# Mutating a minibinder against an Ap4A hydrolase

The target is a diadenosine tetraphosphate (Ap4A) HIT family hydrolase from Actinomycetes, possibly one domain of it.

Target: MRYPKAVTSRPTPHSGCLFCRPDDPESNEVLVEGDLVYVRRDNYPAAKGHVEVVPLRHVESYFDLTPEEAAETHELVKKARRMLDEEFHPDGYTIGINEGRAAGRTVDHVHIHLIPRYTGDVADPRGGVRHVLPGTDPDRWGA

Starting binder: MQYLVKHWLRRARRAARKVGRGEELLAEFERRAKRVRSYEEALAFRRELRRFLRENGLDEAYRQ

Every structure and binding outcome here is a computed prediction, not a measurement.

## Step 1: p.Tyr3Phe/p.Ala61Glu

The starting binder, our first template, has no reliable pose, so its Tyr3 (helix 1) and Ala61 (helix 4) have no assignable partners. Could these mutations give it a tighter hold?

Result: No, the predicted hold stays similar. The pose remains uncertain, and the template is unchanged.

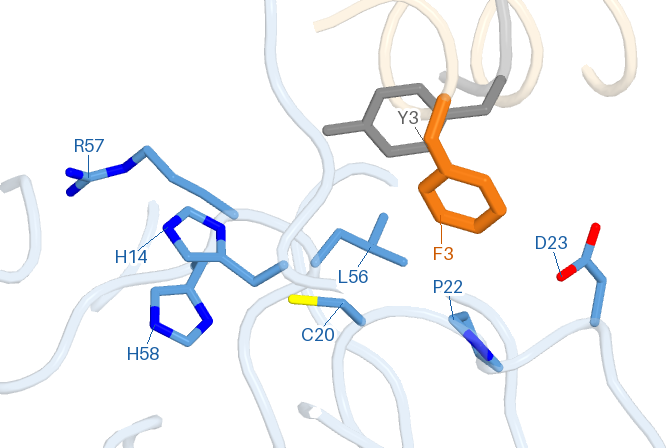
Binder p.Tyr3Phe near target Leu56, Arg57 and His58, with the old side chain gray, the new orange and target residues blue. Dashes in these pictures mark polar contacts in a single prediction; only those that persist from model to model count as bonds in the text.

## Step 2: p.Trp8Met/p.Tyr39Ile

Binder Trp8 (helix 1) and Tyr39 (helix 3) likewise lack defined partners. Does replacing these aromatics improve binding, or is it a liability?

Result: It improves predicted binding and becomes the template. Met8 rests against target Asp35, and Ile39 against target Arg57. Smaller side chains may let the helices settle, though neither mutation is tested alone.

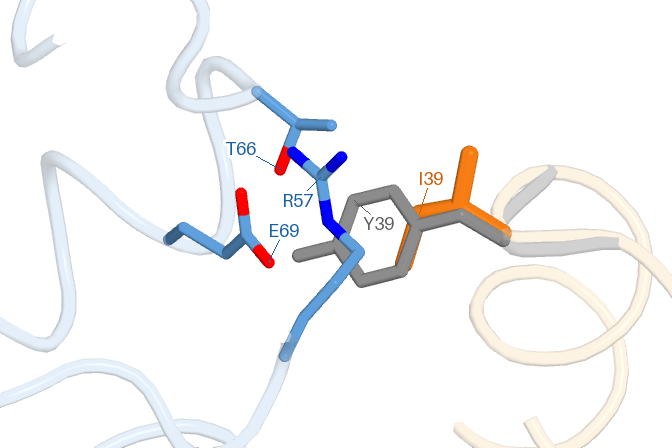
Binder p.Tyr39Ile near target Arg57, Thr66 and Glu69, with the old binder overlaid on the new pose.

## Step 3: p.Val19Glu

Binder Val19, in helix 1, makes no persistent target contact. Is binding better after this mutation, or not?

Result: Better, the prediction says, and Glu19 joins the template. It makes no lasting contact either, so the contacts leave the gain unexplained.

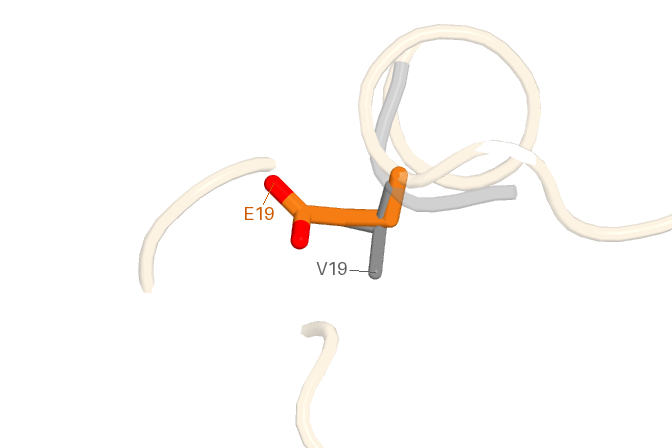
Binder p.Val19Glu, the old binder overlaid on the new pose, with no target residue close enough to draw.

## Step 4: p.Arg11Val/p.Leu43Met

Binder Arg11 (helix 1) hydrogen-bonds to target Gly34's backbone and salt-bridges target Asp35. Binder Leu43 (helix 3) lies against target Leu36, Thr66 and Glu68. Is binding tightened or loosened?

Result: Greatly loosened, by the look of the model. Val11 loses contact, Met43 keeps leucine's partners, and binder Ile39 gains target Thr66. Losing arginine's polar bonds is the likelier cause, though it is not isolated.

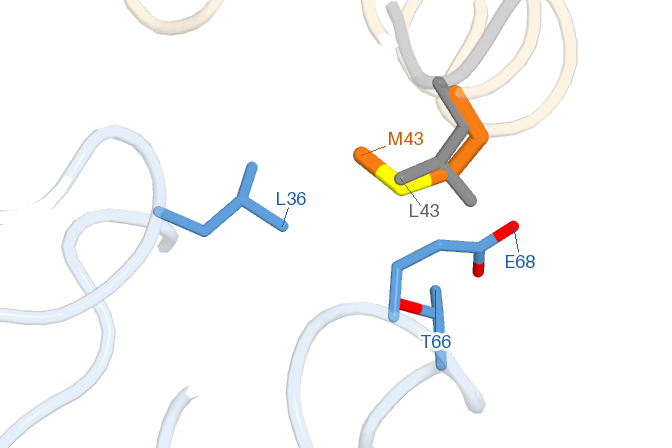
Binder p.Leu43Met beside target Leu36, Thr66 and Glu68.

## Step 5: p.Leu4Lys/p.His7Tyr/p.Ile39Glu/p.Leu43Lys

Binder Leu4 (helix 1) meets target Leu56, while binder His7 touches target Glu33, Asp35 and Leu56 and hydrogen-bonds to Gly34's backbone. Ile39 and Leu43 supply helix 3's packing. Is binding impaired?

Result: Yes, severely impaired in the prediction, with no reliable pose. Charging nonpolar contact residues and enlarging His7 could each contribute.

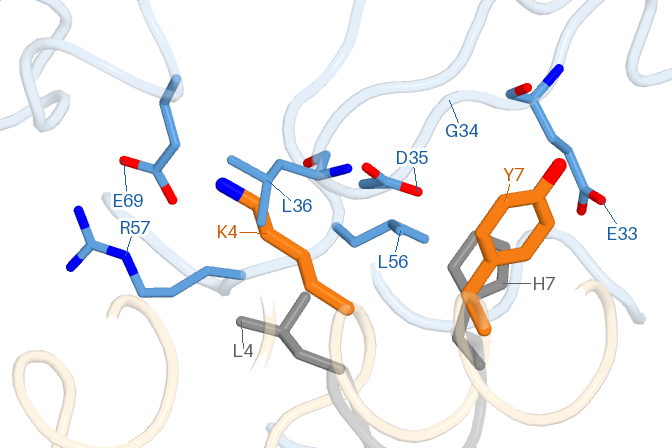
Binder p.His7Tyr/p.Leu4Lys near target Glu33, Gly34, Asp35 and Leu56, overlaid on the template's pose.

## Step 6: p.Leu4Tyr

Binder Leu4 makes a hydrophobic contact with target Leu56. Up, down or flat: binding after this mutation?

Result: Predicted binding is sharply down. Yet Tyr4 touches target Leu36, Leu56 and Arg57, hydrogen-bonding to Arg57's backbone and to Glu69. These added contacts do not explain the loss; perhaps leucine's size and shape simply fit better.

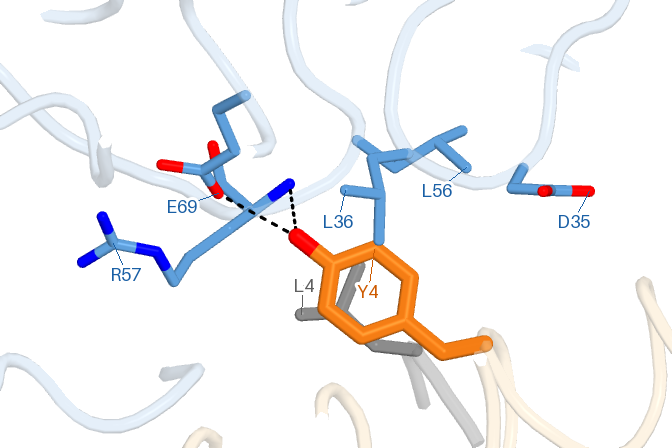
Binder p.Leu4Tyr among target Leu36, Leu56, Arg57 and Glu69.

## Step 7: p.Leu4Ile/p.Met8Gln/p.Arg11Glu/p.Ile39Leu

Binder Leu4 meets target Leu56, binder Met8 and Arg11 engage target Asp35, and binder Ile39 meets target Arg57. Could these mutations tighten the hold?

Result: No, the predicted hold is far looser and the pose uncertain. Glu11 would put a negative charge beside target Asp35, a plausible cause, although the gentler swaps may also matter.

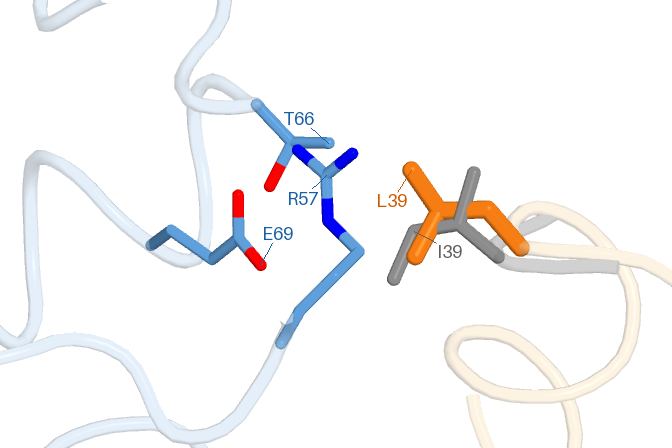
Binder p.Ile39Leu near target Arg57, Thr66 and Glu69, overlaid on the template's pose.

## Step 8: p.Leu4Arg/p.Arg10Gly/p.Leu43Tyr/p.Tyr62Phe

Binder Leu4 and Leu43 sit against target Leu56 and Leu36 respectively. Binder Tyr62 (helix 4) hydrogen-bonds to target Asp35, while Arg10 (helix 1) has no regular partner. Does this set improve binding, or is it a liability?

Result: It is a major predicted liability, leaving no dependable pose. Phenylalanine lacks the bonding hydroxyl, glycine can destabilize helices, and both leucine replacements are larger, so blame may be shared.

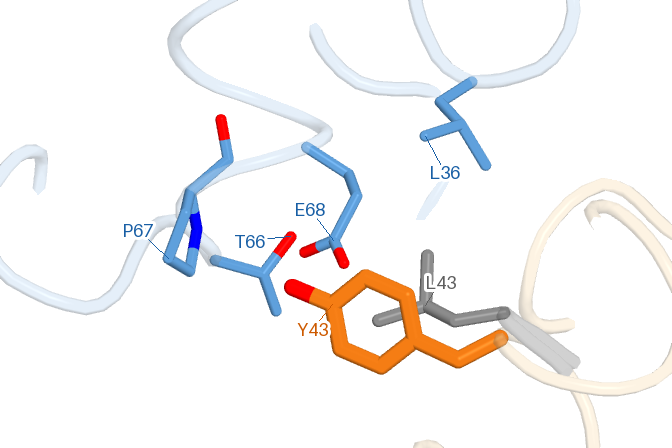
Binder p.Leu43Tyr near target Leu36, Thr66 and Glu68, overlaid on the template's pose.

## Step 9: p.Glu41Asp/p.Glu48Asp/p.Arg54Ala/p.Arg63Asp

Binder Glu41, Glu48 and Arg54 (helix 3) and Arg63 (helix 4) make no sustained target contact. Is binding better afterward, or not?

Result: Better, as modelled, and all are carried into the template. Only Asp63 reaches the target, grazing Lys79. Opposite charges there may help, but so faint a contact explains little, and no mutation is isolated.

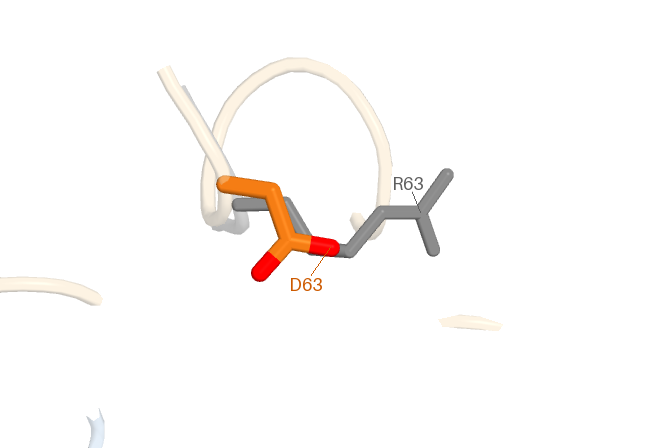
Binder p.Arg63Asp, with no target residue close enough to draw.

## Step 10: p.Leu4Phe/p.Leu43Ala/p.Arg46Leu

Binder Arg46 (helix 3) lies against target Leu36 and salt-bridges Asp35 and Glu72. Binder Leu4 meets target Leu56, and Leu43 the target's Leu36, Thr66 and Glu68. Is binding tightened or loosened?

Result: Much loosened, the model suggests, and the pose is unresolved. Leu46 cannot form salt bridges, Ala43 offers less packing, and Phe4 may fit poorly.

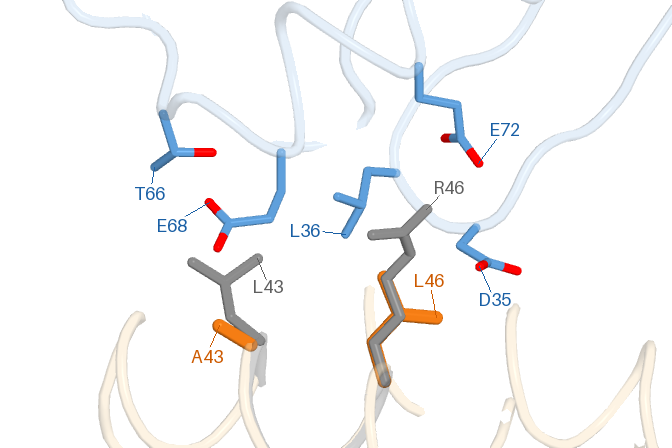
Binder p.Arg46Leu/p.Leu43Ala near target Asp35, Leu36, Glu68 and Glu72, overlaid on the template's pose.

## Step 11: p.Tyr3Phe/p.Leu4Ser/p.Ile39Tyr/p.Arg46Trp

Binder Tyr3, Leu4 and Ile39 together cover target Leu56 and Arg57, while binder Arg46 pairs with target Asp35 and Glu72. Is binding impaired?

Result: Yes, heavily impaired by prediction, with no trustworthy pose. Reduced packing at Ser4 and lost charge at Trp46 are likely contributors, and Tyr39 undoes part of step 2.

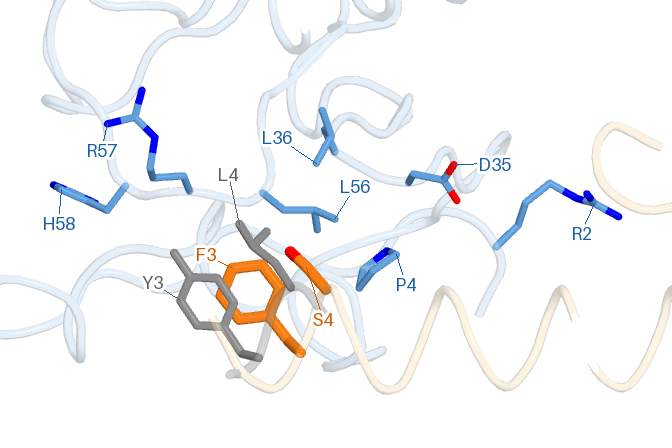
Binder p.Tyr3Phe/p.Leu4Ser near target Leu36, Leu56 and Arg57.

## Step 12: p.Arg46Gln

Binder Arg46 touches target Leu36 and bridges Asp35 and Glu72. Up, down or flat: binding with glutamine here?

Result: Down, in the prediction. Gln46 still touches target Asp35 and Leu36 and hydrogen-bonds to Asp35, but the salt bridges vanish. This lone mutation suggests that arginine's charge and reach matter.

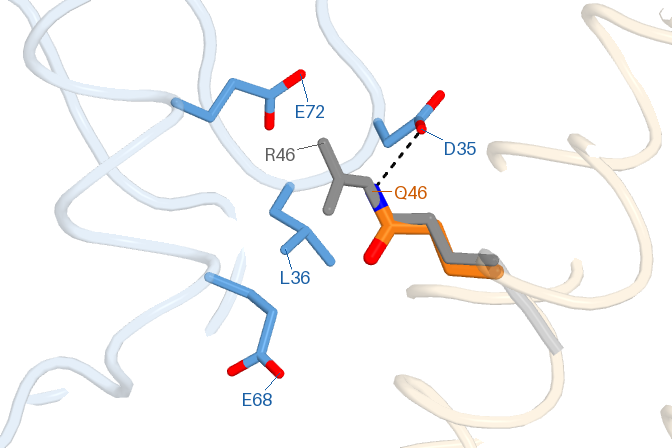
Binder p.Arg46Gln beside target Asp35, Leu36 and Glu72.

## Step 13: p.Leu43Glu/p.Arg46Leu/p.Arg50Gly/p.Tyr62Lys

Binder Arg46 and Arg50 (helix 3) salt-bridge target Asp35, which also accepts binder Tyr62's hydrogen bond. Binder Leu43 adjoins target Glu68. Could these mutations give a tighter hold?

Result: No, a far looser hold is predicted, without a settled pose. Target Asp35 loses much of its partner network, and binder Glu43 may repel target Glu68.

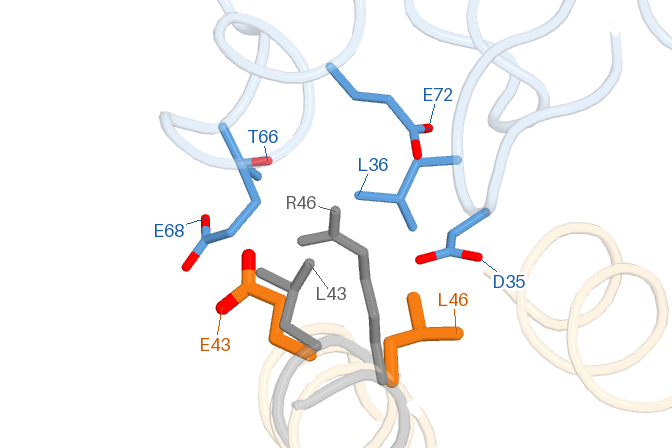
Binder p.Arg46Leu/p.Leu43Glu near target Asp35, Glu68 and Glu72, overlaid on the template's pose.

## Step 14: p.Met1Gln/p.Leu4Ser/p.His7Arg

The binder's N-terminal Met1 touches target Arg57, its Leu4 meets target Leu56, and its His7 nestles against target Glu33 to Asp35. Does this set improve binding, or is it a liability?

Result: It is a large predicted liability, and no clear pose emerges. Arginine might suit the acidic neighbors, but its different shape and the lost nonpolar packing may outweigh that.

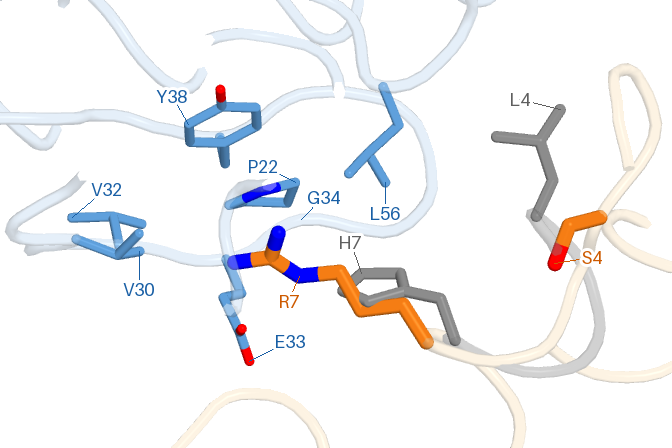
Binder p.His7Arg/p.Leu4Ser near target Glu33, Gly34 and Leu56, overlaid on the template's pose.

## Step 15: p.Met1Ser/p.Tyr3Lys/p.Met8Phe/p.Arg46Leu

Binder Met1 and Tyr3 contact target Arg57, while binder Met8 and Arg46 contact target Asp35. Is binding better afterward, or not?

Result: Not better. It is predicted to be far worse, with the pose in doubt. Besides the lost salt bridges, Lys3 may repel target Arg57 and Phe8 may crowd Asp35.

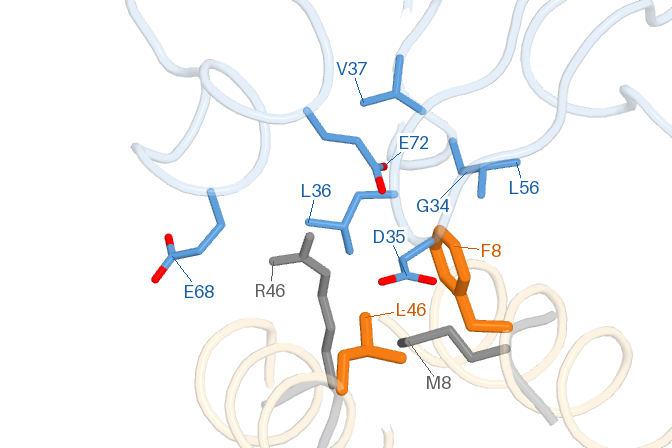
Binder p.Arg46Leu/p.Met8Phe near target Asp35, Leu36 and Glu72, overlaid on the template's pose.

## Step 16: p.Tyr3Phe/p.Ala16Leu/p.Ser38Thr/p.Arg46Trp

Binder Tyr3 rests on target Leu56 and Arg57, and binder Arg46 bridges target Asp35 and Glu72. Binder Ala16 (helix 1) and Ser38 (a loop) lack stable partners. Is binding tightened or loosened?

Result: Strongly loosened, judging by the model. Phe3 only brushes target Cys20 and Leu56; Leu16 and Thr38 stay unengaged. Trp46 hydrogen-bonds to target Asp35 and touches Glu68. Binder Met8 leaves target Asp35, and a new salt bridge from binder Arg47 to target Glu68 apparently cannot offset the losses.

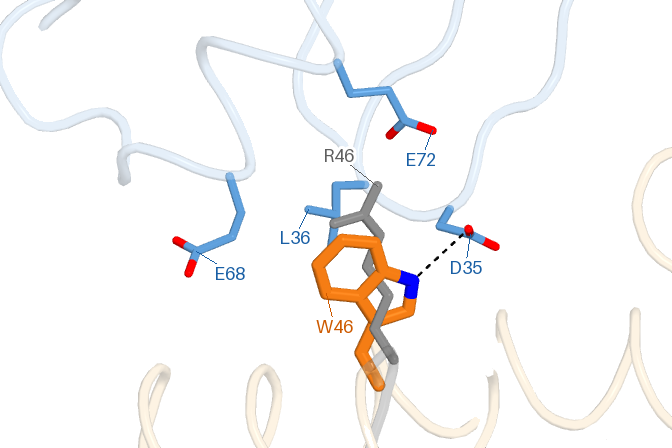
Binder p.Arg46Trp beside target Asp35, Glu68 and Glu72.

## Step 17: p.Lys18Met/p.Gly22Ser/p.Ala42Val

Binder Lys18 (helix 1), Gly22 (a loop) and Ala42 (helix 3) have no consistent target contact. Is binding impaired?

Result: Not at all; predicted binding is enhanced, making this the template. Met18 and Ser22 remain unengaged. Val42 lightly touches target Leu36, which binder Leu43 now leaves. This small exchange does not clearly explain the gain.

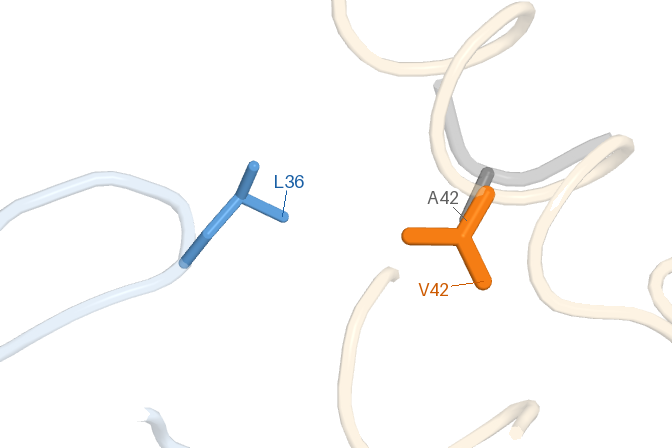
Binder p.Ala42Val beside target Leu36.

## The resulting design

The best design combines steps 2, 3, 9 and 17. It is predicted to bind far better than the start, with a confidently modelled interface.

Final binder: MQYLVKHMLRRARRAARMEGRSEELLAEFERRAKRVRSIEDVLAFRRDLRRFLAENGLDEAYDQ

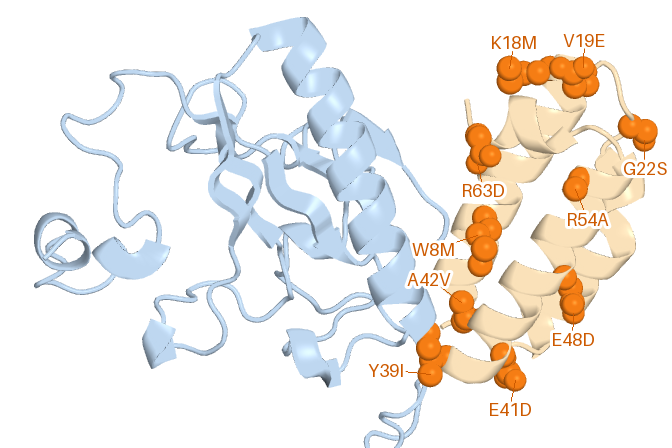
The final complex, target pale blue and binder pale orange, with side chains that differ from the start as orange spheres.

## What this target wants

The predictions favor surrounding target Asp35 with positive charges and hydrogen-bond donors: binder Arg11, Arg46, Arg50 and Tyr62, with Met8 packed alongside. Arg46 also reaches target Glu72, while binder His7 and Arg11 bond to the backbone of the target's Glu33–Gly34 stretch.

They also favor largely nonpolar packing nearby: binder Met1, Tyr3, Leu4 and Ile39 around target Leu56 and Arg57, and binder Leu43 against target Thr66 and Glu68.

Avoid removing the interface arginines, placing acids beside the target's acids, or swapping the packing leucines for charged or aromatic residues. Among interface residues, only Leu4 and Arg46 are tested singly, so the other preferences are less certain. Extra contacts need not help, and the later predicted gains come from positions with little or no target contact.